Design review of an antibody Fv against Chloroflexota phosphoribosyl-ATP pyrophosphatase

The starting design was an antibody Fv whose heavy chain (HC) and light chain (LC) sat across a mostly helical face of phosphoribosyl-ATP pyrophosphatase. All structures and binding effects here were computed and would need confirming by experiment.

Target: MSDVLETLFATILDRQANPRPGSYTARLLDAGEDEVLKKVGEEAMEVILAAKGQGDEQLIFEVADLFYHLLVLLAARGLTLADVEAELVQRRR

Starting design: VH: EVQLVQSGAEVKKPGESLKISCRGSGYTFTSYAIGWVRQMPGKGLEWMGIIYPDDSDTRYSPSFQGQVTISADKSINTAYLQWSSLKASDTAMYYCARVGKFEEYGSLFLDYWGQGTLVTVSS VL: DIQMTQSPSSLSASVGDRVTITCRASQSFSDHRNWYQQKPGKTPKLLIYALSILHSGVPSRFSGSGSGTDFTLTISSLQPEDFATYYCQQQYNRYRYSFGQGTKVEIK

In silico complex, binder last:
Amino acid sequence: MSDVLETLFATILDRQANPRPGSYTARLLDAGEDEVLKKVGEEAMEVILAAKGQGDEQLIFEVADLFYHLLVLLAARGLTLADVEAELVQRRR
Amino acid sequence: EVQLVQSGAEVKKPGESLKISCRGSGYTFTSYAIGWVRQMPGKGLEWMGIIYPDDSDTRYSPSFQGQVTISADKSINTAYLQWSSLKASDTAMYYCARVGKFEEYGSLFLDYWGQGTLVTVSS
Amino acid sequence: DIQMTQSPSSLSASVGDRVTITCRASQSFSDHRNWYQQKPGKTPKLLIYALSILHSGVPSRFSGSGSGTDFTLTISSLQPEDFATYYCQQQYNRYRYSFGQGTKVEIK
């Protein structure tokens, strides 16, 4: 597993447990699941637009944003990055 | 406290070279990008480009590509903006600004600004 | 390049007025949107980042919102110290930012 994604998820969990002023994660979680779901959809669209004509650097930027919001969604549902990895591991069989 | 201190005002003639500086203090200089912003007299803010001082990763707005050089010397916590040959149209205020990080989100906004360096280019 | 269209370019208002400034980006990029305030002869300062989060020390009368290609800055009750020029900004990626042309808020 990437240390970067694990570290990001740990930070998201910390902001969920210890909200503080100015935290984007804490703000998203406080706004509720519908706002998180909306952001996931928006970032997925931005990935598509980047892939269709904005170049590879922009595509990487939008994929990173999508990953972040997906991790927030997992945290909001009490799921973990490890749950997703376990599913991916099963697919290798 | 986070501070960005820029070099002083410059009066130059067309064709001369110039290098202006932006010194950061009160934070870990190599952990944040520095952006450069131009403001022509009576006009708005224009993005020029950015440098990440830790590895000197540098990118320019298309309008400024090939027109200026952005660089940094991380050993003295300083970023630079330089011209090899100034034009009268380079007359402007030039700001450096730190690119703030949103812990979970990354580099996003210009949270601390230098005081500006006024560059006047005239015959 | 991403075009930022800020409206109005100037406005006159009285203390206590509600003021709304709008920016339109040529492409939708979600919450990578910021606002800056610049008083005459002074350096710009960050007001709002990530669409709607107030920077430290910014009064609660300022708010940001938006969806799609449009985003707004609202001052709920204009104060004497709020007469300034306001700039929107969108982050395109970790290298590229674009400013609106500015909105000058003046005393009526």

Numbering is sequential along each chain, and residues without an HC or LC prefix are the target's. CDR-H3 lay against R15, Y68 and the G22–Y24 stretch, while HC R59 formed a salt bridge with E57. CDR-L1 reached Y24, K39 and D65, and CDR-L3 met E57, Q58 and F61.

1. Once HC E104→I was introduced, the predicted interaction strengthened. The glutamate had made a salt bridge with R15 and a hydrogen bond to S23. Isoleucine gave up both, stayed against Y68 and reached L8, T11 and I12. Nonpolar burial may have repaid those losses, along with two LC hydrogen bonds lost elsewhere. The change was kept.

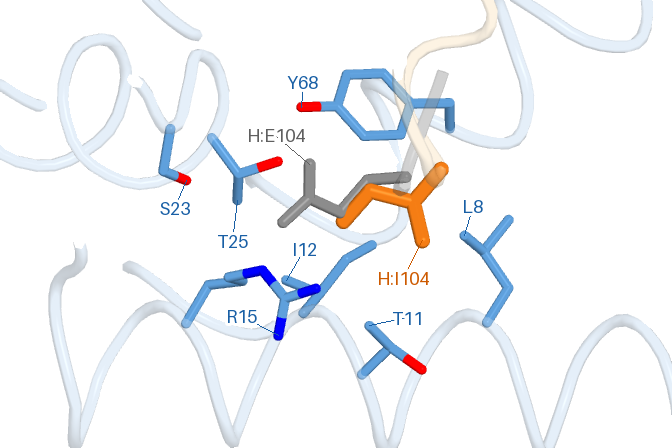
HC E104→I near L8, I12, R15 and Y68, with the old side chain gray, the new one orange and target residues blue. Dashes in these pictures mark polar contacts in a single prediction; a bond that most other predictions lack is treated as absent in the text.

2. When the binder took on LC A50→G + LC Y92→Q, its modelled engagement was impaired. Glycine removed the methyl group that had rested on Y24. Glutamine retained the backbone hydrogen bond to Q58 and added packing there, while HC I104 lost contact with Y68. Reduced packing against these tyrosines was a plausible cost, and the pair was dropped.

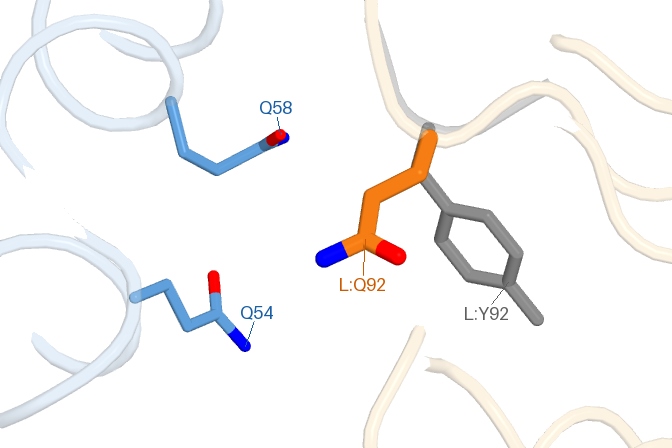
LC Y92→Q beside Q54 and Q58.

3. Relative to the best design so far, LC F29→L + LC D31→Y was predicted to strongly disfavor complex formation. LC F29 had lain against E42 and E46, and LC D31 had made a salt bridge with K39 and a hydrogen bond to Y24. Tyrosine could not replace that charge, but the candidate had no reliable pose to show what went astray.

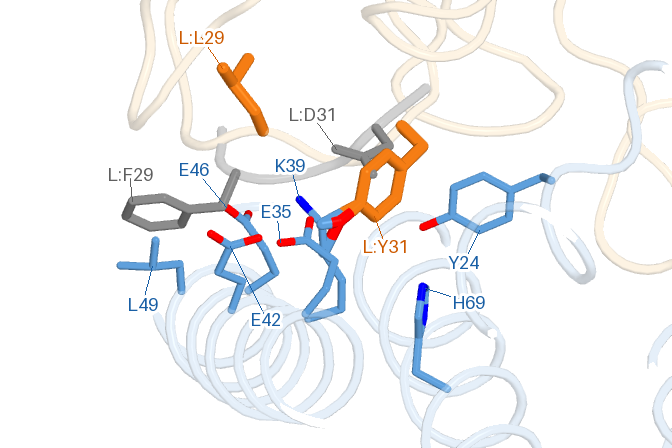
LC F29→L + LC D31→Y among Y24, K39, E42 and E46.

4. With HC Y105→H + LC F29→D introduced, binding was expected to weaken sharply. HC Y105 had nestled against Y24, Y68 and H69, and histidine offered a smaller ring. Aspartate put a negative charge where LC F29 had met E42 and E46, probably inviting repulsion. The new contacts could not be modelled with confidence.

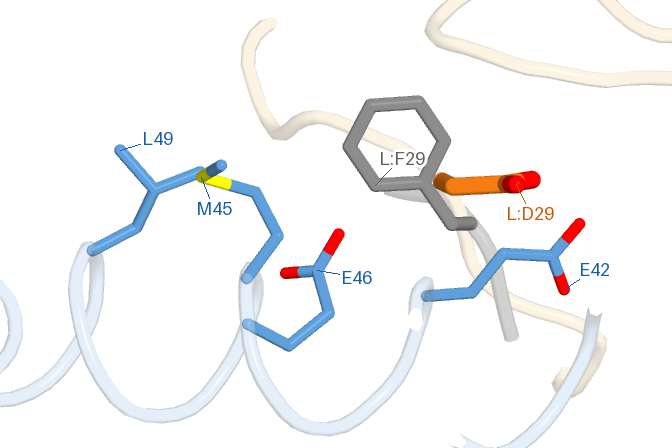
LC F29→D beside E42, M45, E46 and L49.

5. In terms of computed binding, LC S30→R + LC D31→Q was a large step backward. LC S30 had only grazed E43 and E46, so arginine added bulk at a light contact, while glutamine removed the charge that paired with K39. No dependable pose emerged, leaving the lost salt bridge only a suspect.

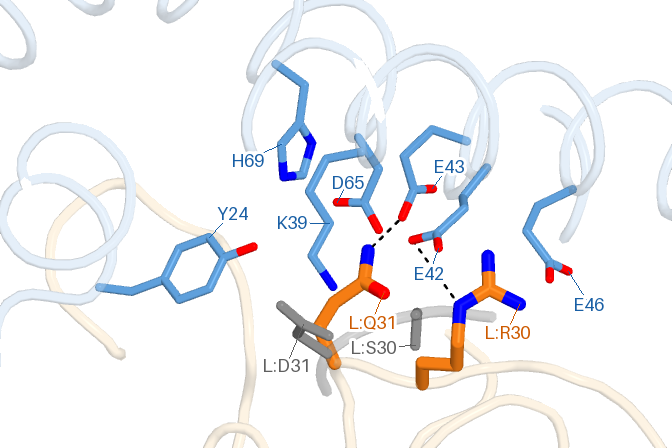
LC S30→R + LC D31→Q near Y24, K39, E43 and E46.

6. The candidate with HC F102→H + LC Y95→F came out ahead in the predictions. HC F102 had rested along G22, S23 and Y24. Histidine stayed against Y24 and added a hydrogen bond to its backbone, which a phenyl ring cannot make. LC F95 touched E57 as the tyrosine had. The new bond may have helped, though neither change was isolated. Both were carried forward.

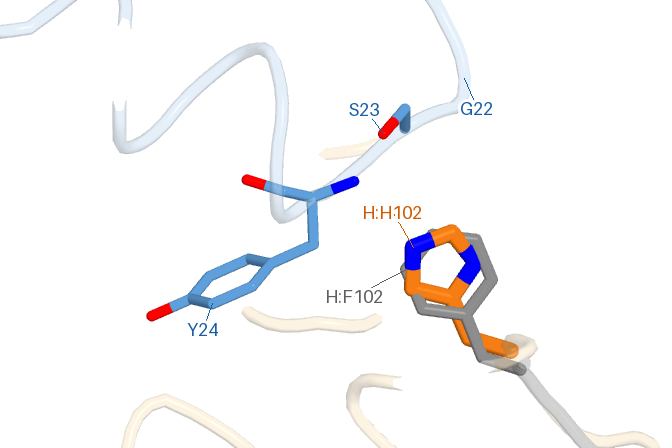
HC F102→H beside G22, S23 and Y24.

7. Once LC Q27→Y + LC Y92→F was introduced, the computed interaction persisted about unaltered. LC position 27 still only brushed E46, L49 and Q54. LC position 92 bonded to Q58 through backbone, which may explain why its hydroxyl seemed dispensable. A hydrogen bond from LC S52 to R27 disappeared, and the pair was not adopted.

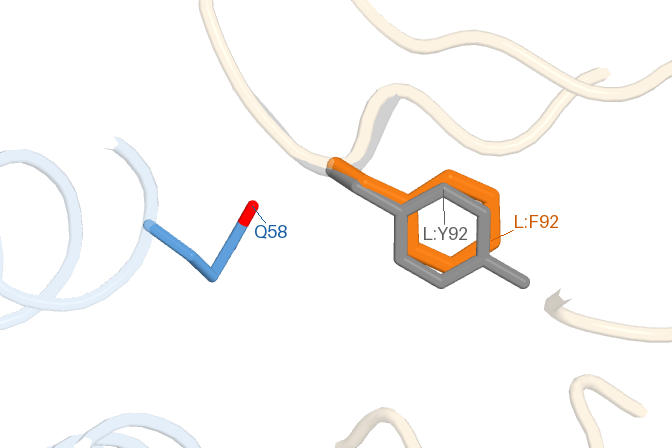
LC Y92→F beside Q58.

8. When the binder took on HC Y105→W + LC F95→Y, its predicted engagement suffered. Tryptophan kept Y24 and Y68 and added H69, but neighboring HC I104 lost its hold on Y68, suggesting crowding by the larger ring. The restored LC tyrosine still lay against E57. Either change could have carried the cost, and neither was kept.

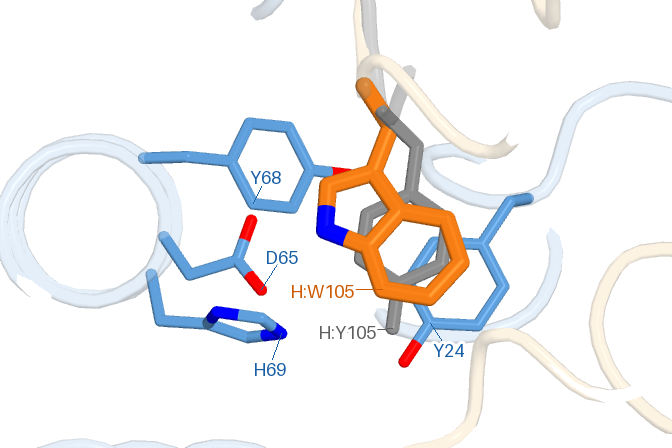
HC Y105→W among Y24, D65, Y68 and H69.

9. Against the best design so far, LC D31→G + LC R94→K appeared in the modelling to heavily disfavor the complex. Glycine deleted the side chain that had engaged Y24 and K39, whereas lysine conserved the charge of a residue that scarcely reached F61. The aspartate seemed the likelier loss, although no trustworthy pose was obtained.

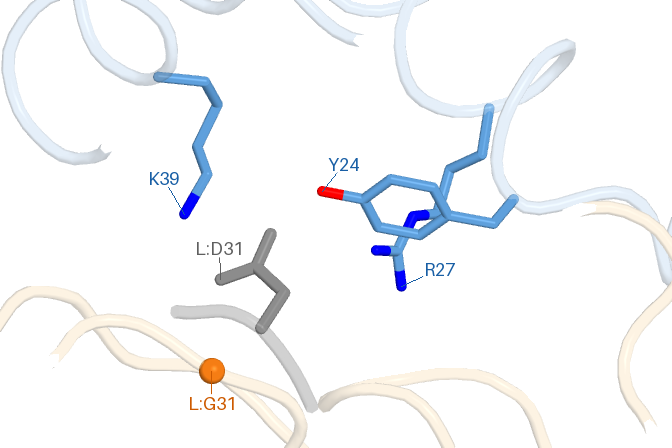
LC D31→G laid onto the earlier design's pose, near Y24, R27 and K39.

10. With LC H32→S + LC L51→E in the binder, predicted binding weakened greatly. The histidine had packed against F61 and D65 and hydrogen-bonded to D65, and serine was probably too short to do both jobs. LC L51 had made no consistent target contact. The candidate could not be placed reliably, and the two effects remained entangled.

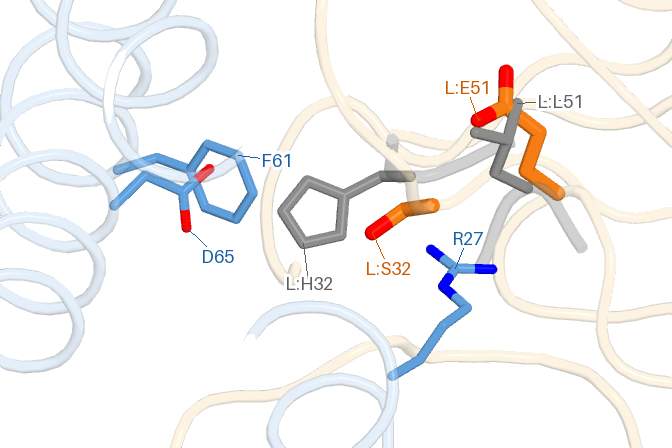
LC H32→S + LC L51→E with R27, F61 and D65.

11. For modelled binding, LC H32→R alone was a major setback. Arginine might have been expected to pair with D65, yet no convincing pose formed. The space beside F61 and D65 apparently suited a compact, hydrogen-bonding ring better than a long, charged chain.

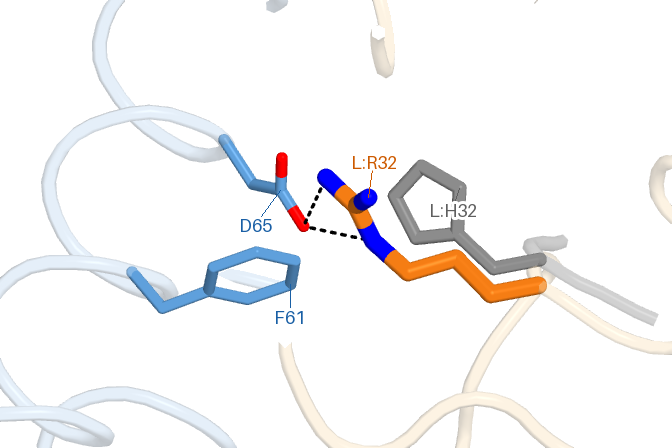
LC H32→R beside F61 and D65.

12. Tried by itself, LC L51→D came out far behind in the predictions, with no settled pose. The contacts did not explain this, since the leucine had no steady partner on the target. It may have supported the neighboring binder loops in a way that an acid could not.

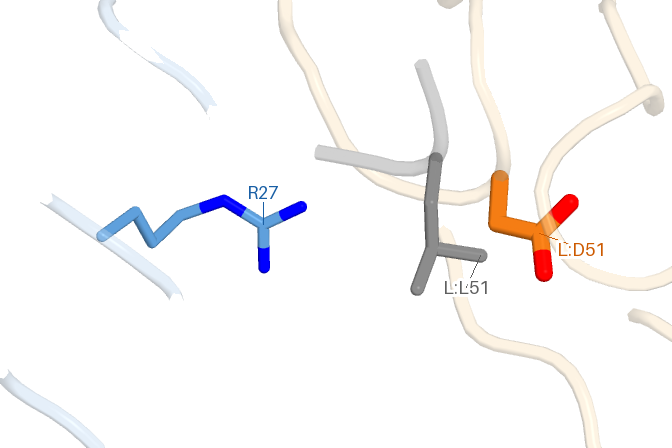
LC L51→D near R27.

13. Once HC E103→D + HC I104→E was introduced, the modelled interaction grew stronger. The shorter HC D103 kept the salt bridge with R15. The restored HC E104 left L8 and I12, kept T11 and Y68, and added its own salt bridge with R15 and a hydrogen bond to T25. Because isoleucine had beaten glutamate in candidate 1, the preference probably depended on neighbors such as HC D103 or HC H102. Both changes were kept.

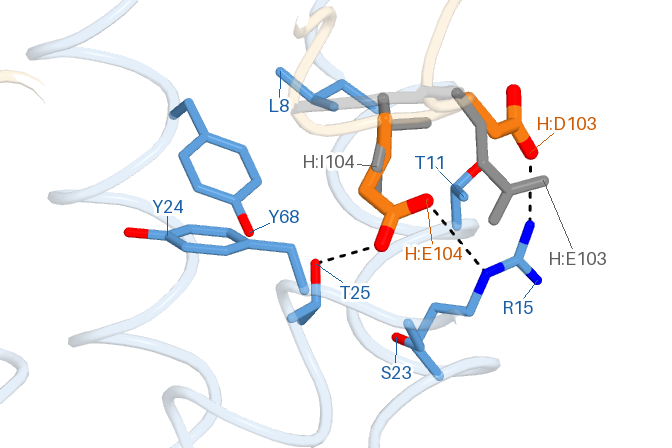
HC E103→D + HC I104→E near T11, R15, T25 and Y68.

14. When the binder took on HC E104→D + LC I53→M, its engagement was predicted to decline. Aspartate still paired with R15, but lost T11 and Y68 and hydrogen-bonded to S23 instead of T25. Methionine added S23 and R27 to the contacts with G22 and Y24, while HC H102 lost its bond to the Y24 backbone. Shorter reach or a disturbed histidine could have been responsible, and the pair was dropped.

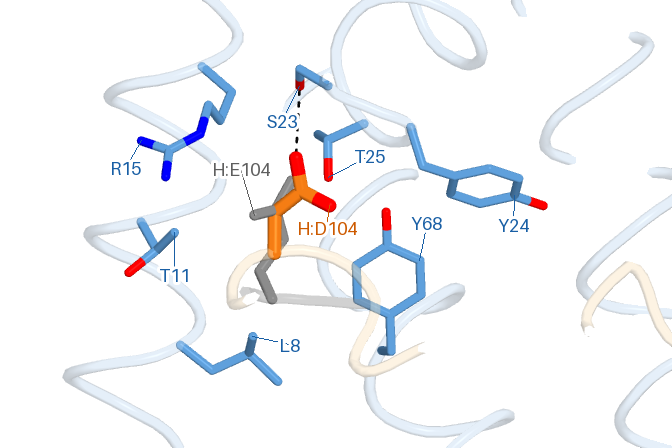
HC E104→D near T11, R15, S23, T25 and Y68.

15. Relative to the best design so far, LC S28→Y + LC Y49→N seemed to leave predicted complex formation unaffected. Where serine had hardly reached E46, tyrosine lay against E46 and E62 and hydrogen-bonded to E62. The framework asparagine lost a faint contact with G22. HC E104 gained a bond to the T25 backbone but left T11, and LC F29 left M45. Gains and losses may have cancelled, and neither change was retained.

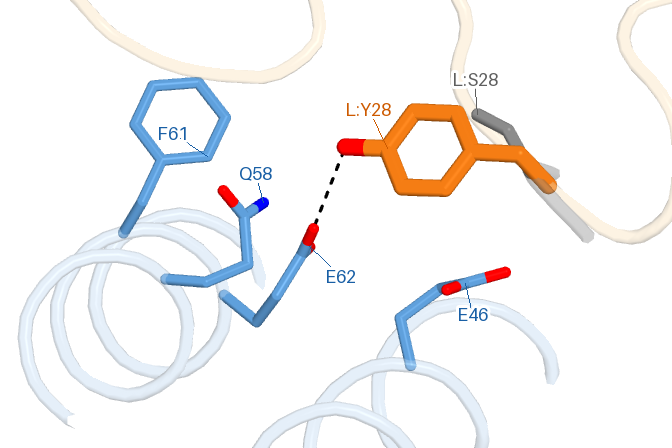
LC S28→Y among E46, Q58, F61 and E62.

The best design overall was candidate 13, which differed from the start by HC F102→H + HC E103→D + LC Y95→F. It was predicted to bind far better than the starting design, with a confidently modelled interface.

Final design: VH: EVQLVQSGAEVKKPGESLKISCRGSGYTFTSYAIGWVRQMPGKGLEWMGIIYPDDSDTRYSPSFQGQVTISADKSINTAYLQWSSLKASDTAMYYCARVGKHDEYGSLFLDYWGQGTLVTVSS VL: DIQMTQSPSSLSASVGDRVTITCRASQSFSDHRNWYQQKPGKTPKLLIYALSILHSGVPSRFSGSGSGTDFTLTISSLQPEDFATYYCQQQYNRFRYSFGQGTKVEIK

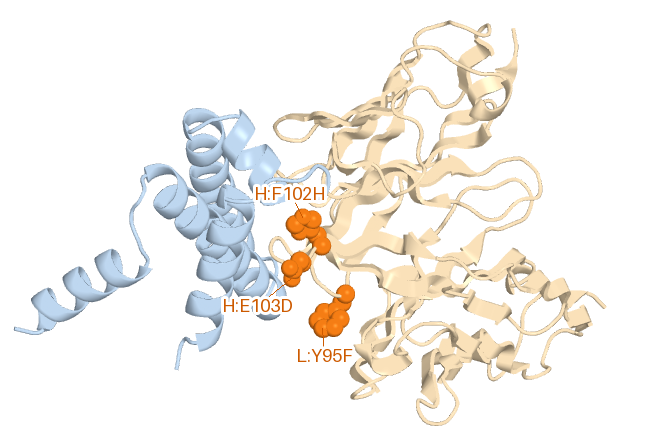
The final complex, with the target pale blue, the binder pale orange and side chains that differ from the start as orange spheres.

In CDR-H3, the predictions favored two acids at R15: aspartate at HC 103, and a glutamate at HC 104 long enough to also reach T11 and Y68. Isoleucine had been preferred at HC 104 in the starting context. Around Y24, they favored designs with a hydrogen-bonding histidine at HC 102 and tyrosine at HC 105. In the light chain, they favored retaining LC F29 against E42, M45 and E46, the LC D31 charge at K39, and the LC H32 ring at F61 and D65, with LC F95 beside E57. The clearest things to avoid were arginine at LC 32 and an acid at LC 51. Every candidate that replaced LC F29 or LC D31 was also predicted to bind far worse, though always alongside a second change.